User: How does an antibody grip a mostly helical surface where acidic and basic side chains lie among glutamines, alanines and leucines? The target is a bacterial HTH lysR-type domain-containing protein, and the binder is an antibody Fv.

Target: MEGLEIHCKVWLEREGKVVFGRGRLELLKGIQEYGSLAETARHLGMSYRAAWGRLKSSEDRLGLKLVEKVAGRGRGQRLNLTPLSQKLLQAFEELEQELTALLAARKARFDQHLDSLNNPIC

Starting Fv: VH: EVQLQQSGAELVRAGSSVKMSCKASGYTTTSYTINWVKQRPGQGLEWIGYIRIKYGWTKYNEKFKGKTTLTVDKSSSTAYMQLRSLTSEDSAVYFCARLDLSSPTLALDYWGQGTTLTVSS VL: DIQMTQTTSSLSASLGDRVTISCRASQDIIEFLNWYQQKPDGTVKLLIYYASSLHSGVPSRFSGSGSGTDYSLTISNLEQEDIATYFCQQSYLRPWTFGGGTKLEIK

The predicted pose of the binder on its target:
């Protein structure tokens, strides 16, 4: 099956609710890069309110802080990732890469099933 | 063309520290990690850890965590490894190697030429 | 940590031969197994990833196979440039670990 690719989405749930996944990973990466939720939201093409809501829901459902304000003057405040959220990002990035690698490795088995569907005699 | 250029050979005294470098060139993105690998003469390879170039995230093989510090200069795409409290067991060739996060290979696809460290008593 | 074992530390073979290098993991690594070649000058390059996938630019006389705990690298039609040490490496769990290497020499 030339040109077909297998993809997956992965996320973490607690008590049936999403606590972390690709979207929240991109939020945290942007906060680390820009130091601002508003700037991150602009770069991701989402409203500030939507970005804040996703961040807050993840913090509430995990029961831990993912971002913290850096000390300084009030008008120049930055957001940093907490050490725990940096570990979470790193772990999730590794998980996604491992799953992507596994799916690529297993594509040949999947293609064999498709070949049997194209062969009506067996 | 993707290349990893490592710093030159080092001869250092036991008890001191050394810092070696690995400069990446020819990359169009920052979606990779630089992994460090130790090879003692006539022996196998040991994975030391990695550093995520864009974010500075590190992960260490626990065996090396008290021995090594991995850092990065993002502007020059140069990774550094510092080894401290050197002993003769630290005499080895040290490689840096790339893991491309945009590729599904999960393998070290480009390797530097290695840096030879000799620790004298 | 996952132990990777290459029981053969050195091999001698003739040009044109088919050789097989074995690698065993201490647990199932679900084909997250790579092979590397280290030439006598010390340069290292990737040959095989995912147990059997050939890295770009690697000659087709190299092939990999295996599953579970048992893996092998096969070199068909051995050439002079294949003089090297071959390492397997698991990428299933960190810390990533390597086999002890198999040095290939030409008779």
């Amino acid at each position: 099956m030339e040109g077909l690719e297998i993809h997956c989405k992965v996320w973490l749930e607690r008590e049936g609710k999403v606590v972390f996944g690709r979207g929240r990973l991109e939020l945290l990466k942007g906060i680390q890069e820009y130091g601002s939720l508003a700037e991150t939201a602009r770069h991701l093409g989402m409203s500030y309110r939507a970005a804040w809501g996703r961040l807050k829901s993840s913090e509430d459902r995990l029961g831990l802080k993912l971002v913290e304000k850096v000390a300084g003057r009030g008008r120049g405040q930055r957001l940093n990732l907490t050490p725990l959220s940096q570990k979470l990002l790193q772990a999730f990035e590794e998980l996604e890469q491992e799953l992507t690698a596994l799916l690529a490795a297993r594509k040949a088995r999947f293609d064999q099933h498709l070949d049997s569907l194209n062969n009506p005699i067996c | 063309e993707v290349q990893l250029q490592q710093s030159g050979a080092e001869l250092v005294r036991a008890g001191s520290s050394v810092k070696m470098s690995c400069k990446a060139s020819g990359y169009t993105t920052t979606s990779y990690t630089i992994n460090w690998v130790k090879q003692r003469p006539g022996q196998g390879l040991e994975w030391i850890g990695y550093i995520r170039i864009k974010y500075g995230w590190t992960k260490y093989n626990e065996k090396f965590k008290g021995k090594t510090t991995l850092t990065v200069d993002k502007s020059s795409s140069t990774a550094y490894m510092q080894l401290r409290s050197l002993t003769s067991e630290d005499s080895a060739v040290y490689f840096c190697a790339r893991l491309d996060l945009s590729s599904p290979t999960l393998a070290l696809d480009y390797w530097g030429q290695g840096t030879t460290l000799t620790v004298s008593s | 940590d996952i132990q990777m074992t290459q029981t053969t530390s050195s091999l001698s073979a003739s040009l044109g031969d088919r050789v097989t290098i074995s690698c065993r993991a201490s647990q199932d690594i679900i084909e997250f197994l790579n092979w590397y070649q280290q030439k006598p000058d010390g340069t290292v390059k990737l040959l095989i990833y995912y147990a059997s996938s050939l890295h770009s630019g690697v000659p087709s006389r190299f092939s990999g196979s295996g599953s579970g705990t048992d893996y092998s690298l096969t070199i068909s039609n051995l050439e002079q440039e294949d003089i090297a040490t071959y390492f397997c490496q698991q990428s299933y769990l960190r810390p990533w670990t390597f086999g002890g290497g198999t040095k290939l020499e030409i008779k």

Model: It has to complement the charges while covering the nonpolar patches. At the start, the heavy chain meets target Glu33 and the stretch from Leu89 to Ala104, while the light chain reaches from Glu94 to Arg109. Numbering is sequential along each chain. All structures and outcomes here are model predictions, so experiments might show something different.

User: Would heavy-chain arginine in place of Lys54, histidine in place of Tyr55, and methionine in place of both Leu101 and Ser103 hurt the grip?

Model: Yes, predicted binding weakens greatly, with no reliable placement on the target. Lys54 had paired with target Glu33, and Tyr55 had rested against target Lys29 and Gln32. The other two barely reached the target. No single replacement can be blamed.

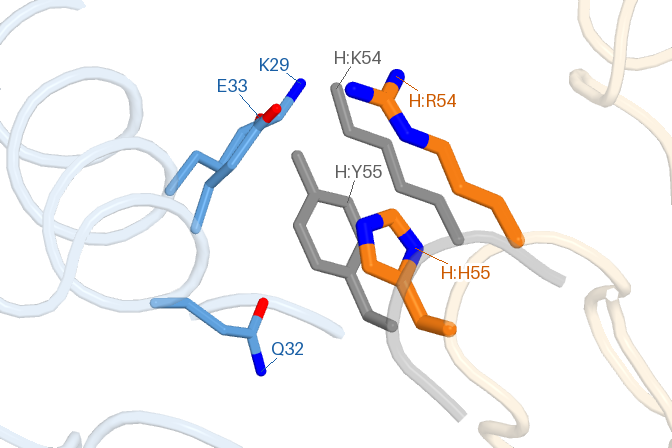
Heavy-chain histidine in place of Tyr55 and arginine in place of Lys54 near target Lys29, Gln32 and Glu33, with old side chains gray, new ones orange and target residues blue. These views use one predicted model apiece and draw its polar contacts as dashes; a bond that most other predictions lack is treated as absent in the text.

User: Would you expect arginine in place of heavy-chain Pro104 to loosen the hold?

Model: No, the predicted hold tightens, making this the running best. Like proline, arginine in this CDR-H3 position lies against target Thr100 and Ala104, but it adds a hydrogen bond to the backbone of target Ile6. Reaching that loop with a long hydrogen-bond donor probably explains the gain.

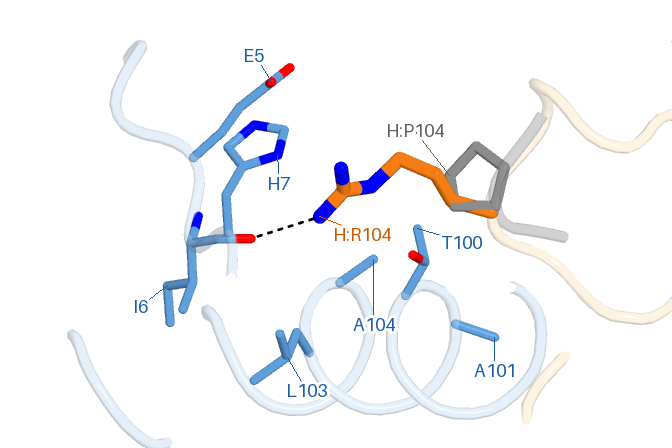
Arginine in place of heavy-chain Pro104, with target Ile6, Thr100 and Ala104.

User: Is a variant with heavy-chain phenylalanine in place of both Tyr55 and Leu106, threonine in place of Lys59 and arginine in place of Leu101 better or worse than the running best?

Model: Much worse in the prediction, which settles on no convincing complex. Threonine cannot keep Lys59's salt bridge to target Glu94, and larger side chains at 101 and 106 may crowd target Gln97. These possibilities cannot be separated here.

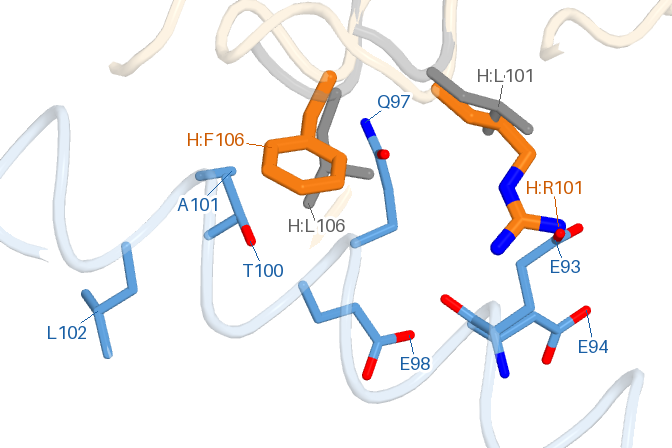
Heavy-chain phenylalanine in place of Leu106 and arginine in place of Leu101, overlaid on the earlier pose near target Glu93, Gln97, Glu98 and Ala101.

User: Any binding penalty from leucine in place of heavy-chain Arg104?

Model: Yes, a large predicted penalty, and the docking becomes uncertain. Leucine's side chain cannot hydrogen-bond to target Ile6. Proline docks without that bond, though, so its loss is probably only part of the reason.

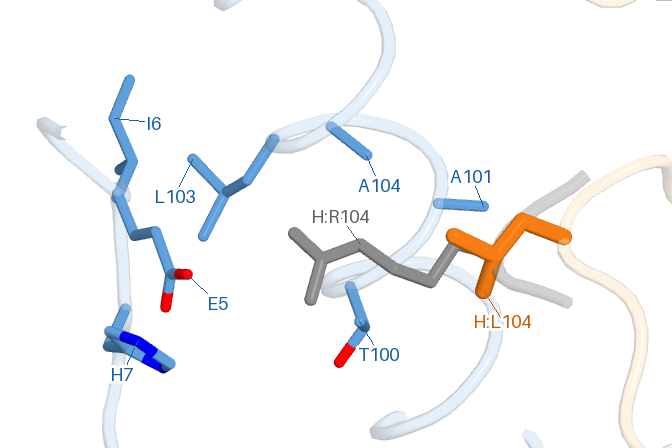
Leucine in place of heavy-chain Arg104, with target Ile6, Thr100 and Ala104.

User: Is it a downgrade to put serine in place of heavy-chain Thr29, with light-chain glutamine in place of both Ile30 and Tyr50 and isoleucine in place of Phe32?

Model: No, it is a predicted upgrade, and all four carry forward. Where Ile30 only grazed target Arg106, Gln30 hydrogen-bonds to it and also touches target Leu102. Position 32 shifts from target Leu102 to Ala101, and position 50 adds target Ala104 to its contact with Ala105. Position 29 stays off the interface. The new hydrogen bond may help, but the credit belongs to the group.

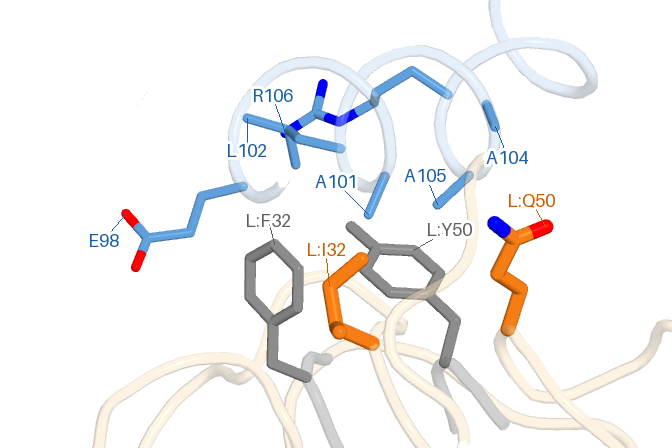
Light-chain glutamine in place of Tyr50 and isoleucine in place of Phe32, with target Ala101, Leu102, Ala104 and Ala105.

User: Would heavy-chain phenylalanine in place of Tyr50, lysine in place of Arg52 and tyrosine in place of Leu101, plus leucine in place of light-chain Ile32, hurt the grip?

Model: Yes, severely in the model, which finds no dependable binding geometry. Phenylalanine lacks the hydroxyl that heavy-chain Tyr50 offers target Gln90 and Glu94. Lysine keeps Arg52's charge but may pair differently with target Glu93. The side chains against target Gln97 and Ala101 change too, so the cause is unresolved.

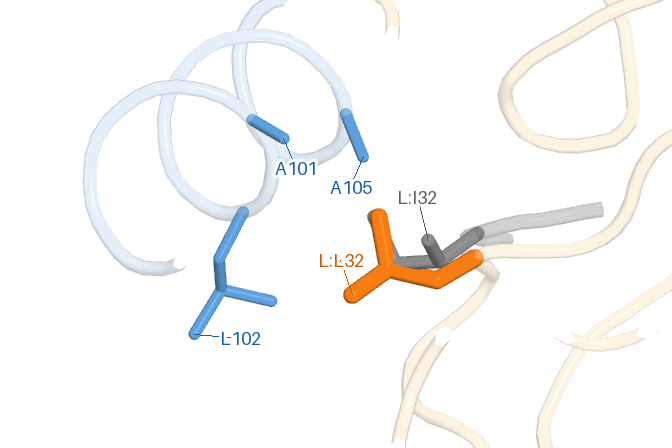
Leucine in place of light-chain Ile32, with target Ala101, Leu102 and Ala105.

User: Would you expect a looser hold from heavy-chain leucine in place of Tyr50, asparagine in place of Lys59 and glutamine in place of Leu101, plus aspartate in place of light-chain Gln30?

Model: Yes, the predicted hold is far looser, with no trustworthy orientation. The replacements at 50 and 59 remove both a hydroxyl and a positive charge facing target Glu94. Aspartate could in principle pair with target Arg106, but it does not rescue this combination.

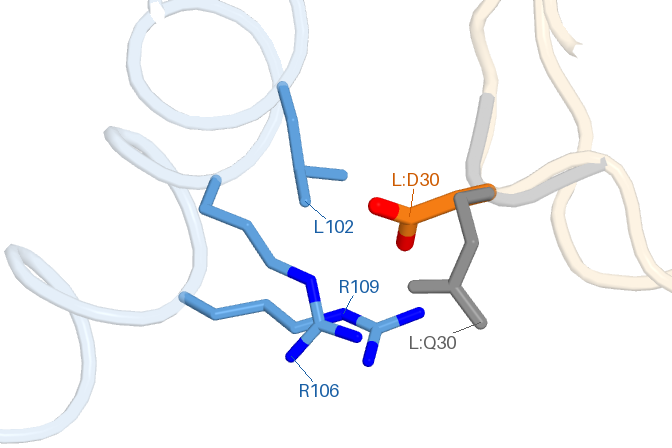
Aspartate in place of light-chain Gln30, overlaid on the earlier pose near target Leu102, Arg106 and Arg109.

User: Is valine in place of heavy-chain Ile53 better or worse?

Model: Neither; predicted binding is about the same, and the running best stays. Neither side chain makes lasting contact with the target, so trimming a carbon here appears to matter little.

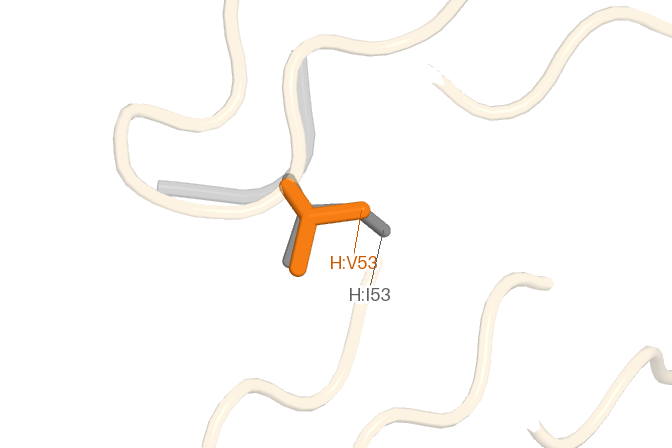
Valine in place of heavy-chain Ile53, with no target residue close enough to draw.

User: Any penalty from heavy-chain phenylalanine in place of Tyr50, arginine in place of Thr58 and valine in place of Leu101, plus isoleucine in place of light-chain Glu31?

Model: Yes, a steep computed penalty. Phe50 loses the hydrogen bonds to target Gln90 and Glu94. Ile31 trades a salt bridge with target Arg109 for contact with target Ala105. Val101 still touches target Gln97 but loses a backbone hydrogen bond to it, while Arg58 keeps the one to target Gln90. The combined polar losses are a plausible cause.

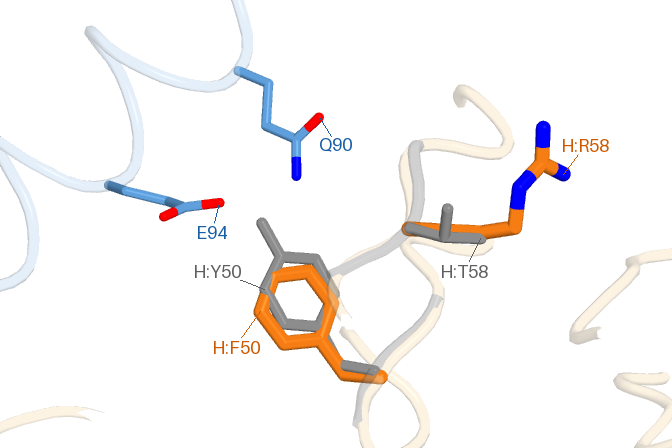
Heavy-chain phenylalanine in place of Tyr50 and arginine in place of Thr58, with target Gln90 and Glu94.

User: Should tyrosine in place of heavy-chain Leu101, on its own, count as a downgrade?

Model: Yes, a major predicted downgrade. Tyrosine gains a hydrogen bond and packing with target Glu93, but the backbone bond to target Gln97 disappears. Heavy-chain Trp57 also stops lying against target Glu93, as does heavy-chain Tyr50 against target Glu94. The ring seems to make its own contacts at its neighbours' expense.

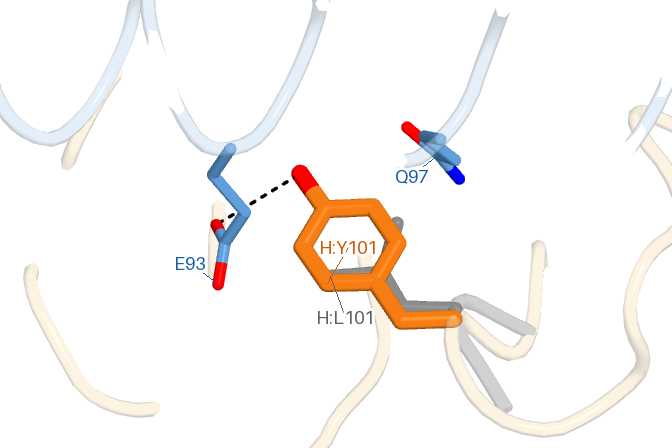
Tyrosine in place of heavy-chain Leu101, with target Glu93 and Gln97.

User: Would heavy-chain leucine in place of Tyr50, lysine in place of Arg52 and aspartate in place of Tyr55, plus glutamate in place of light-chain Gln30, hurt the grip?

Model: Yes, modelled binding falls sharply and the complex is poorly defined. CDR-H2 loses the rings that met target Gln90 and Glu94 on one side, and Lys29 and Gln32 on the other. That may outweigh anything glutamate offers target Arg106, though no replacement is isolated.

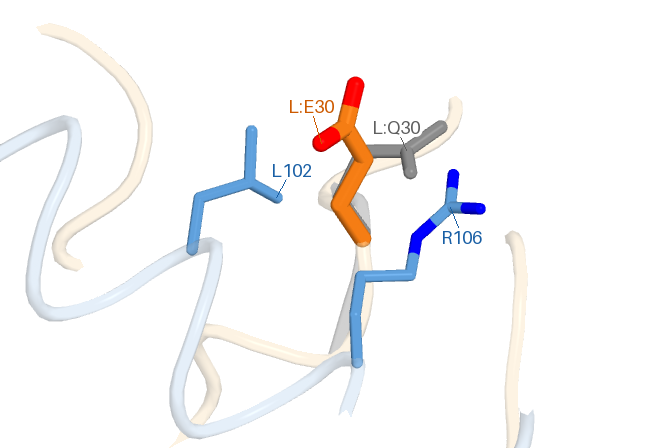
Glutamate in place of light-chain Gln30, overlaid on the earlier pose near target Leu102 and Arg106.

User: Would you expect heavy-chain valine in place of Ile53, isoleucine in place of Leu101 and serine in place of Thr105, plus isoleucine in place of light-chain Gln50, to loosen the hold?

Model: No, it tightens in the prediction, and this becomes the running best. Ile101 gives up the backbone bond to target Gln97 but nestles against both target Glu93 and Gln97. Ile50 covers target Ala101 and Ala105, where glutamine met Ala104 and Ala105. Val53 and Ser105 make no steady target contact. Better nonpolar fit is a reasonable inference for the group.

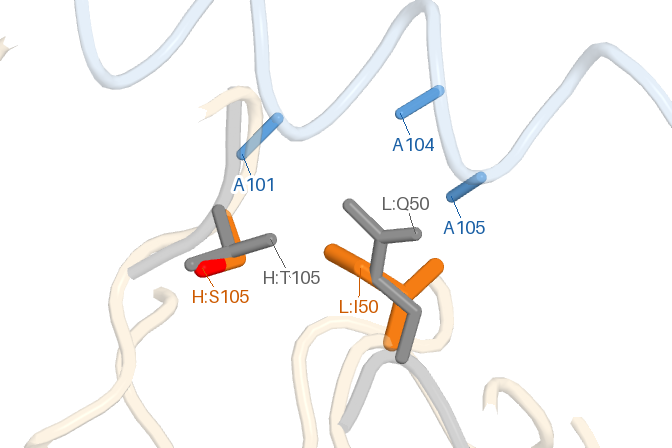
Isoleucine in place of light-chain Gln50 and serine in place of heavy-chain Thr105, with target Ala101, Ala104 and Ala105.

User: Is it better or worse with heavy-chain serine in place of Tyr55, tyrosine in place of Trp57 and phenylalanine in place of Leu99, plus phenylalanine in place of light-chain Glu31?

Model: Far worse by prediction, with no credible docking. Trp57 had hydrogen-bonded to target Gln86 while covering Leu89, Gln90 and Glu93, and Glu31 had paired with target Arg106 and Arg109. Shrinking the side chains at 55 and 57 while removing that charge probably undermines both ends of the interface.

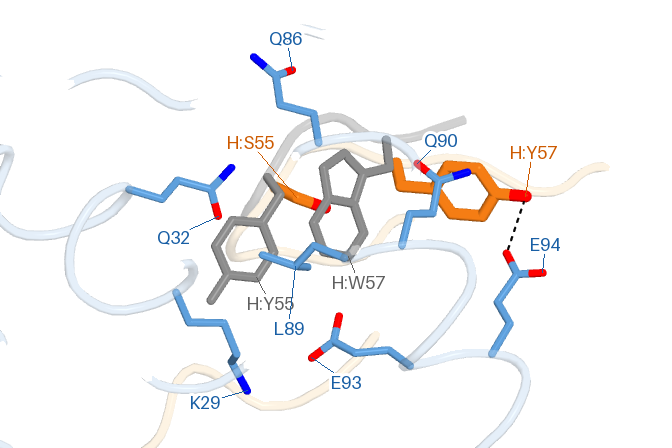
Heavy-chain tyrosine in place of Trp57 and serine in place of Tyr55, with target Lys29, Gln32, Gln86, Leu89 and Gln90.

User: Any penalty from heavy-chain alanine in place of Ile101 and histidine in place of Arg104, with light-chain glutamine in place of Glu31 and asparagine in place of Ile50?

Model: Yes, a large one is predicted. Arg104 had engaged target Glu5, Ile6, His7 and Thr100; histidine keeps only Thr100. Neutral Gln31 loses the salt bridges, and Asn50 loses target Ala101. Binder Ala101 regains the backbone bond to target Gln97 but lacks isoleucine's packing. Any of these losses could contribute.

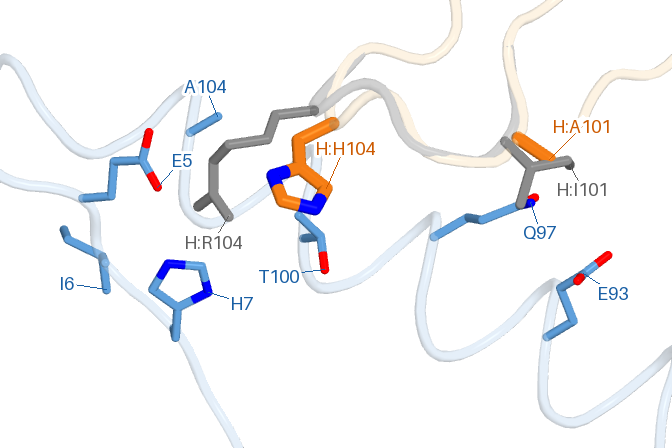
Heavy-chain histidine in place of Arg104 and alanine in place of Ile101, with target Glu5, Ile6, His7, Glu93, Gln97 and Thr100.

User: Is it a downgrade to restore heavy-chain proline in place of Arg104 and threonine in place of Ser105, with light-chain isoleucine in place of Gln30 and tyrosine in place of Ile50?

Model: Yes, a large computed downgrade. Proline leaves the target's Glu5 to His7 loop, Ile30 cannot hydrogen-bond to target Arg106, and Tyr50 shifts from target Ala105 to Ala104. Light-chain Glu31 also loses its salt bridge to target Arg109. This fits arginine's earlier benefit, although the other reversals may contribute.

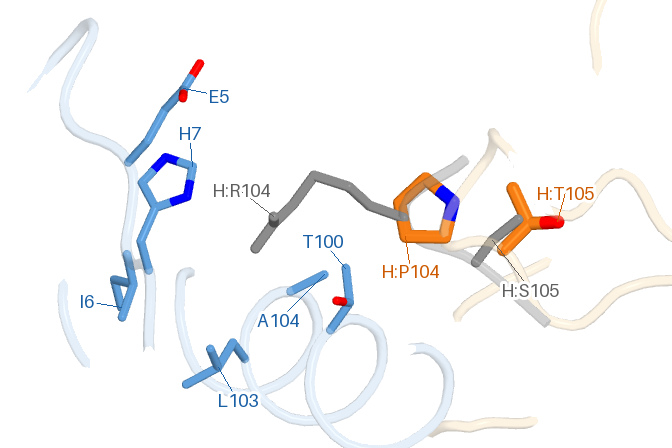
Heavy-chain proline in place of Arg104 and threonine in place of Ser105, with target Glu5, Ile6, His7, Thr100 and Ala104.

User: Would asparagine in place of heavy-chain Thr58 hurt the grip?

Model: No, predicted binding holds steady, and the running best keeps threonine. Both residues hydrogen-bond to target Gln90 through the backbone, which likely explains the tolerance.

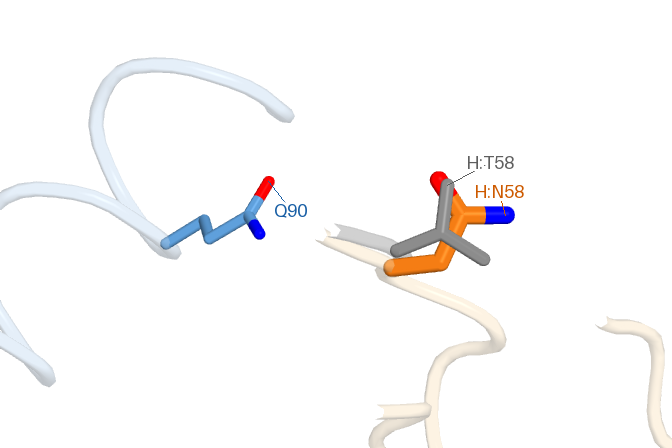
Asparagine in place of heavy-chain Thr58, with target Gln90.

User: Would you expect tryptophan in place of heavy-chain Leu106 to loosen the hold?

Model: Yes, the modelled hold loosens greatly. Tryptophan touches the same target residues, Gln97, Glu98 and Ala101, while light-chain Arg94 loses its packing against target Glu94. Crowding is possible, but the contacts do not explain so large a drop.

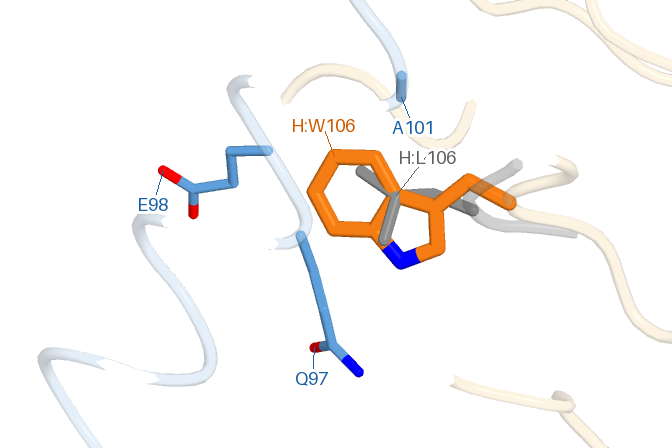
Tryptophan in place of heavy-chain Leu106, with target Gln97, Glu98 and Ala101.

User: Which design comes out best overall?

Model: The one from the step that introduces heavy-chain Ile101. It also carries heavy-chain Ser29, Val53, Arg104 and Ser105, and light-chain Gln30, Ile32 and Ile50. It is predicted to bind far better than the start, with a confidently modelled interface.

Final Fv: VH: EVQLQQSGAELVRAGSSVKMSCKASGYTSTSYTINWVKQRPGQGLEWIGYIRVKYGWTKYNEKFKGKTTLTVDKSSSTAYMQLRSLTSEDSAVYFCARLDISSRSLALDYWGQGTTLTVSS VL: DIQMTQTTSSLSASLGDRVTISCRASQDIQEILNWYQQKPDGTVKLLIYIASSLHSGVPSRFSGSGSGTDYSLTISNLEQEDIATYFCQQSYLRPWTFGGGTKLEIK

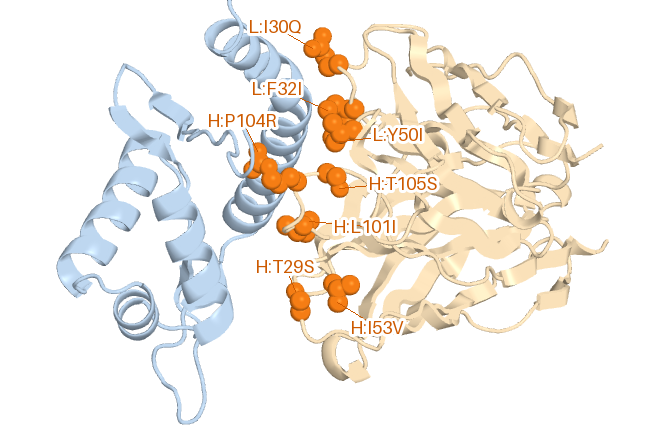
The whole final complex, with the target pale blue, the binder pale orange and side chains that differ from the start as orange spheres.

User: What does this target want from a binder?

Model: The predictions favor complementary charges around a snug aliphatic centre. The clearest single gain is heavy-chain Arg104, a long donor reaching the backbone of target Ile6. Heavy-chain Ile101 and Leu106 fit around target Gln97, and light-chain Ile32 and Ile50 cover target Ala101, with Ile50 extending to Ala105.

Target Glu33, Glu93, Glu94 and Glu98 are met by heavy-chain Lys54, Arg52 and Lys59 and light-chain Arg94. At the basic end, light-chain Glu31 pairs with target Arg106 and Arg109, supported by Gln30's hydrogen bond. Heavy-chain Tyr50, Tyr55 and Trp57 supply aromatic surface, and Tyr50 and Trp57 add hydrogen bonds. The evidence for these positions comes from modelled contacts and grouped replacements, so their individual worth is less certain.

The predictions argue against tyrosine at heavy-chain 101, tryptophan at 106 and leucine at 104, and against combinations that strip away the salt bridges or the heavy-chain Tyr50 hydroxyl. They leave room for conservative changes at heavy-chain 53 and 58.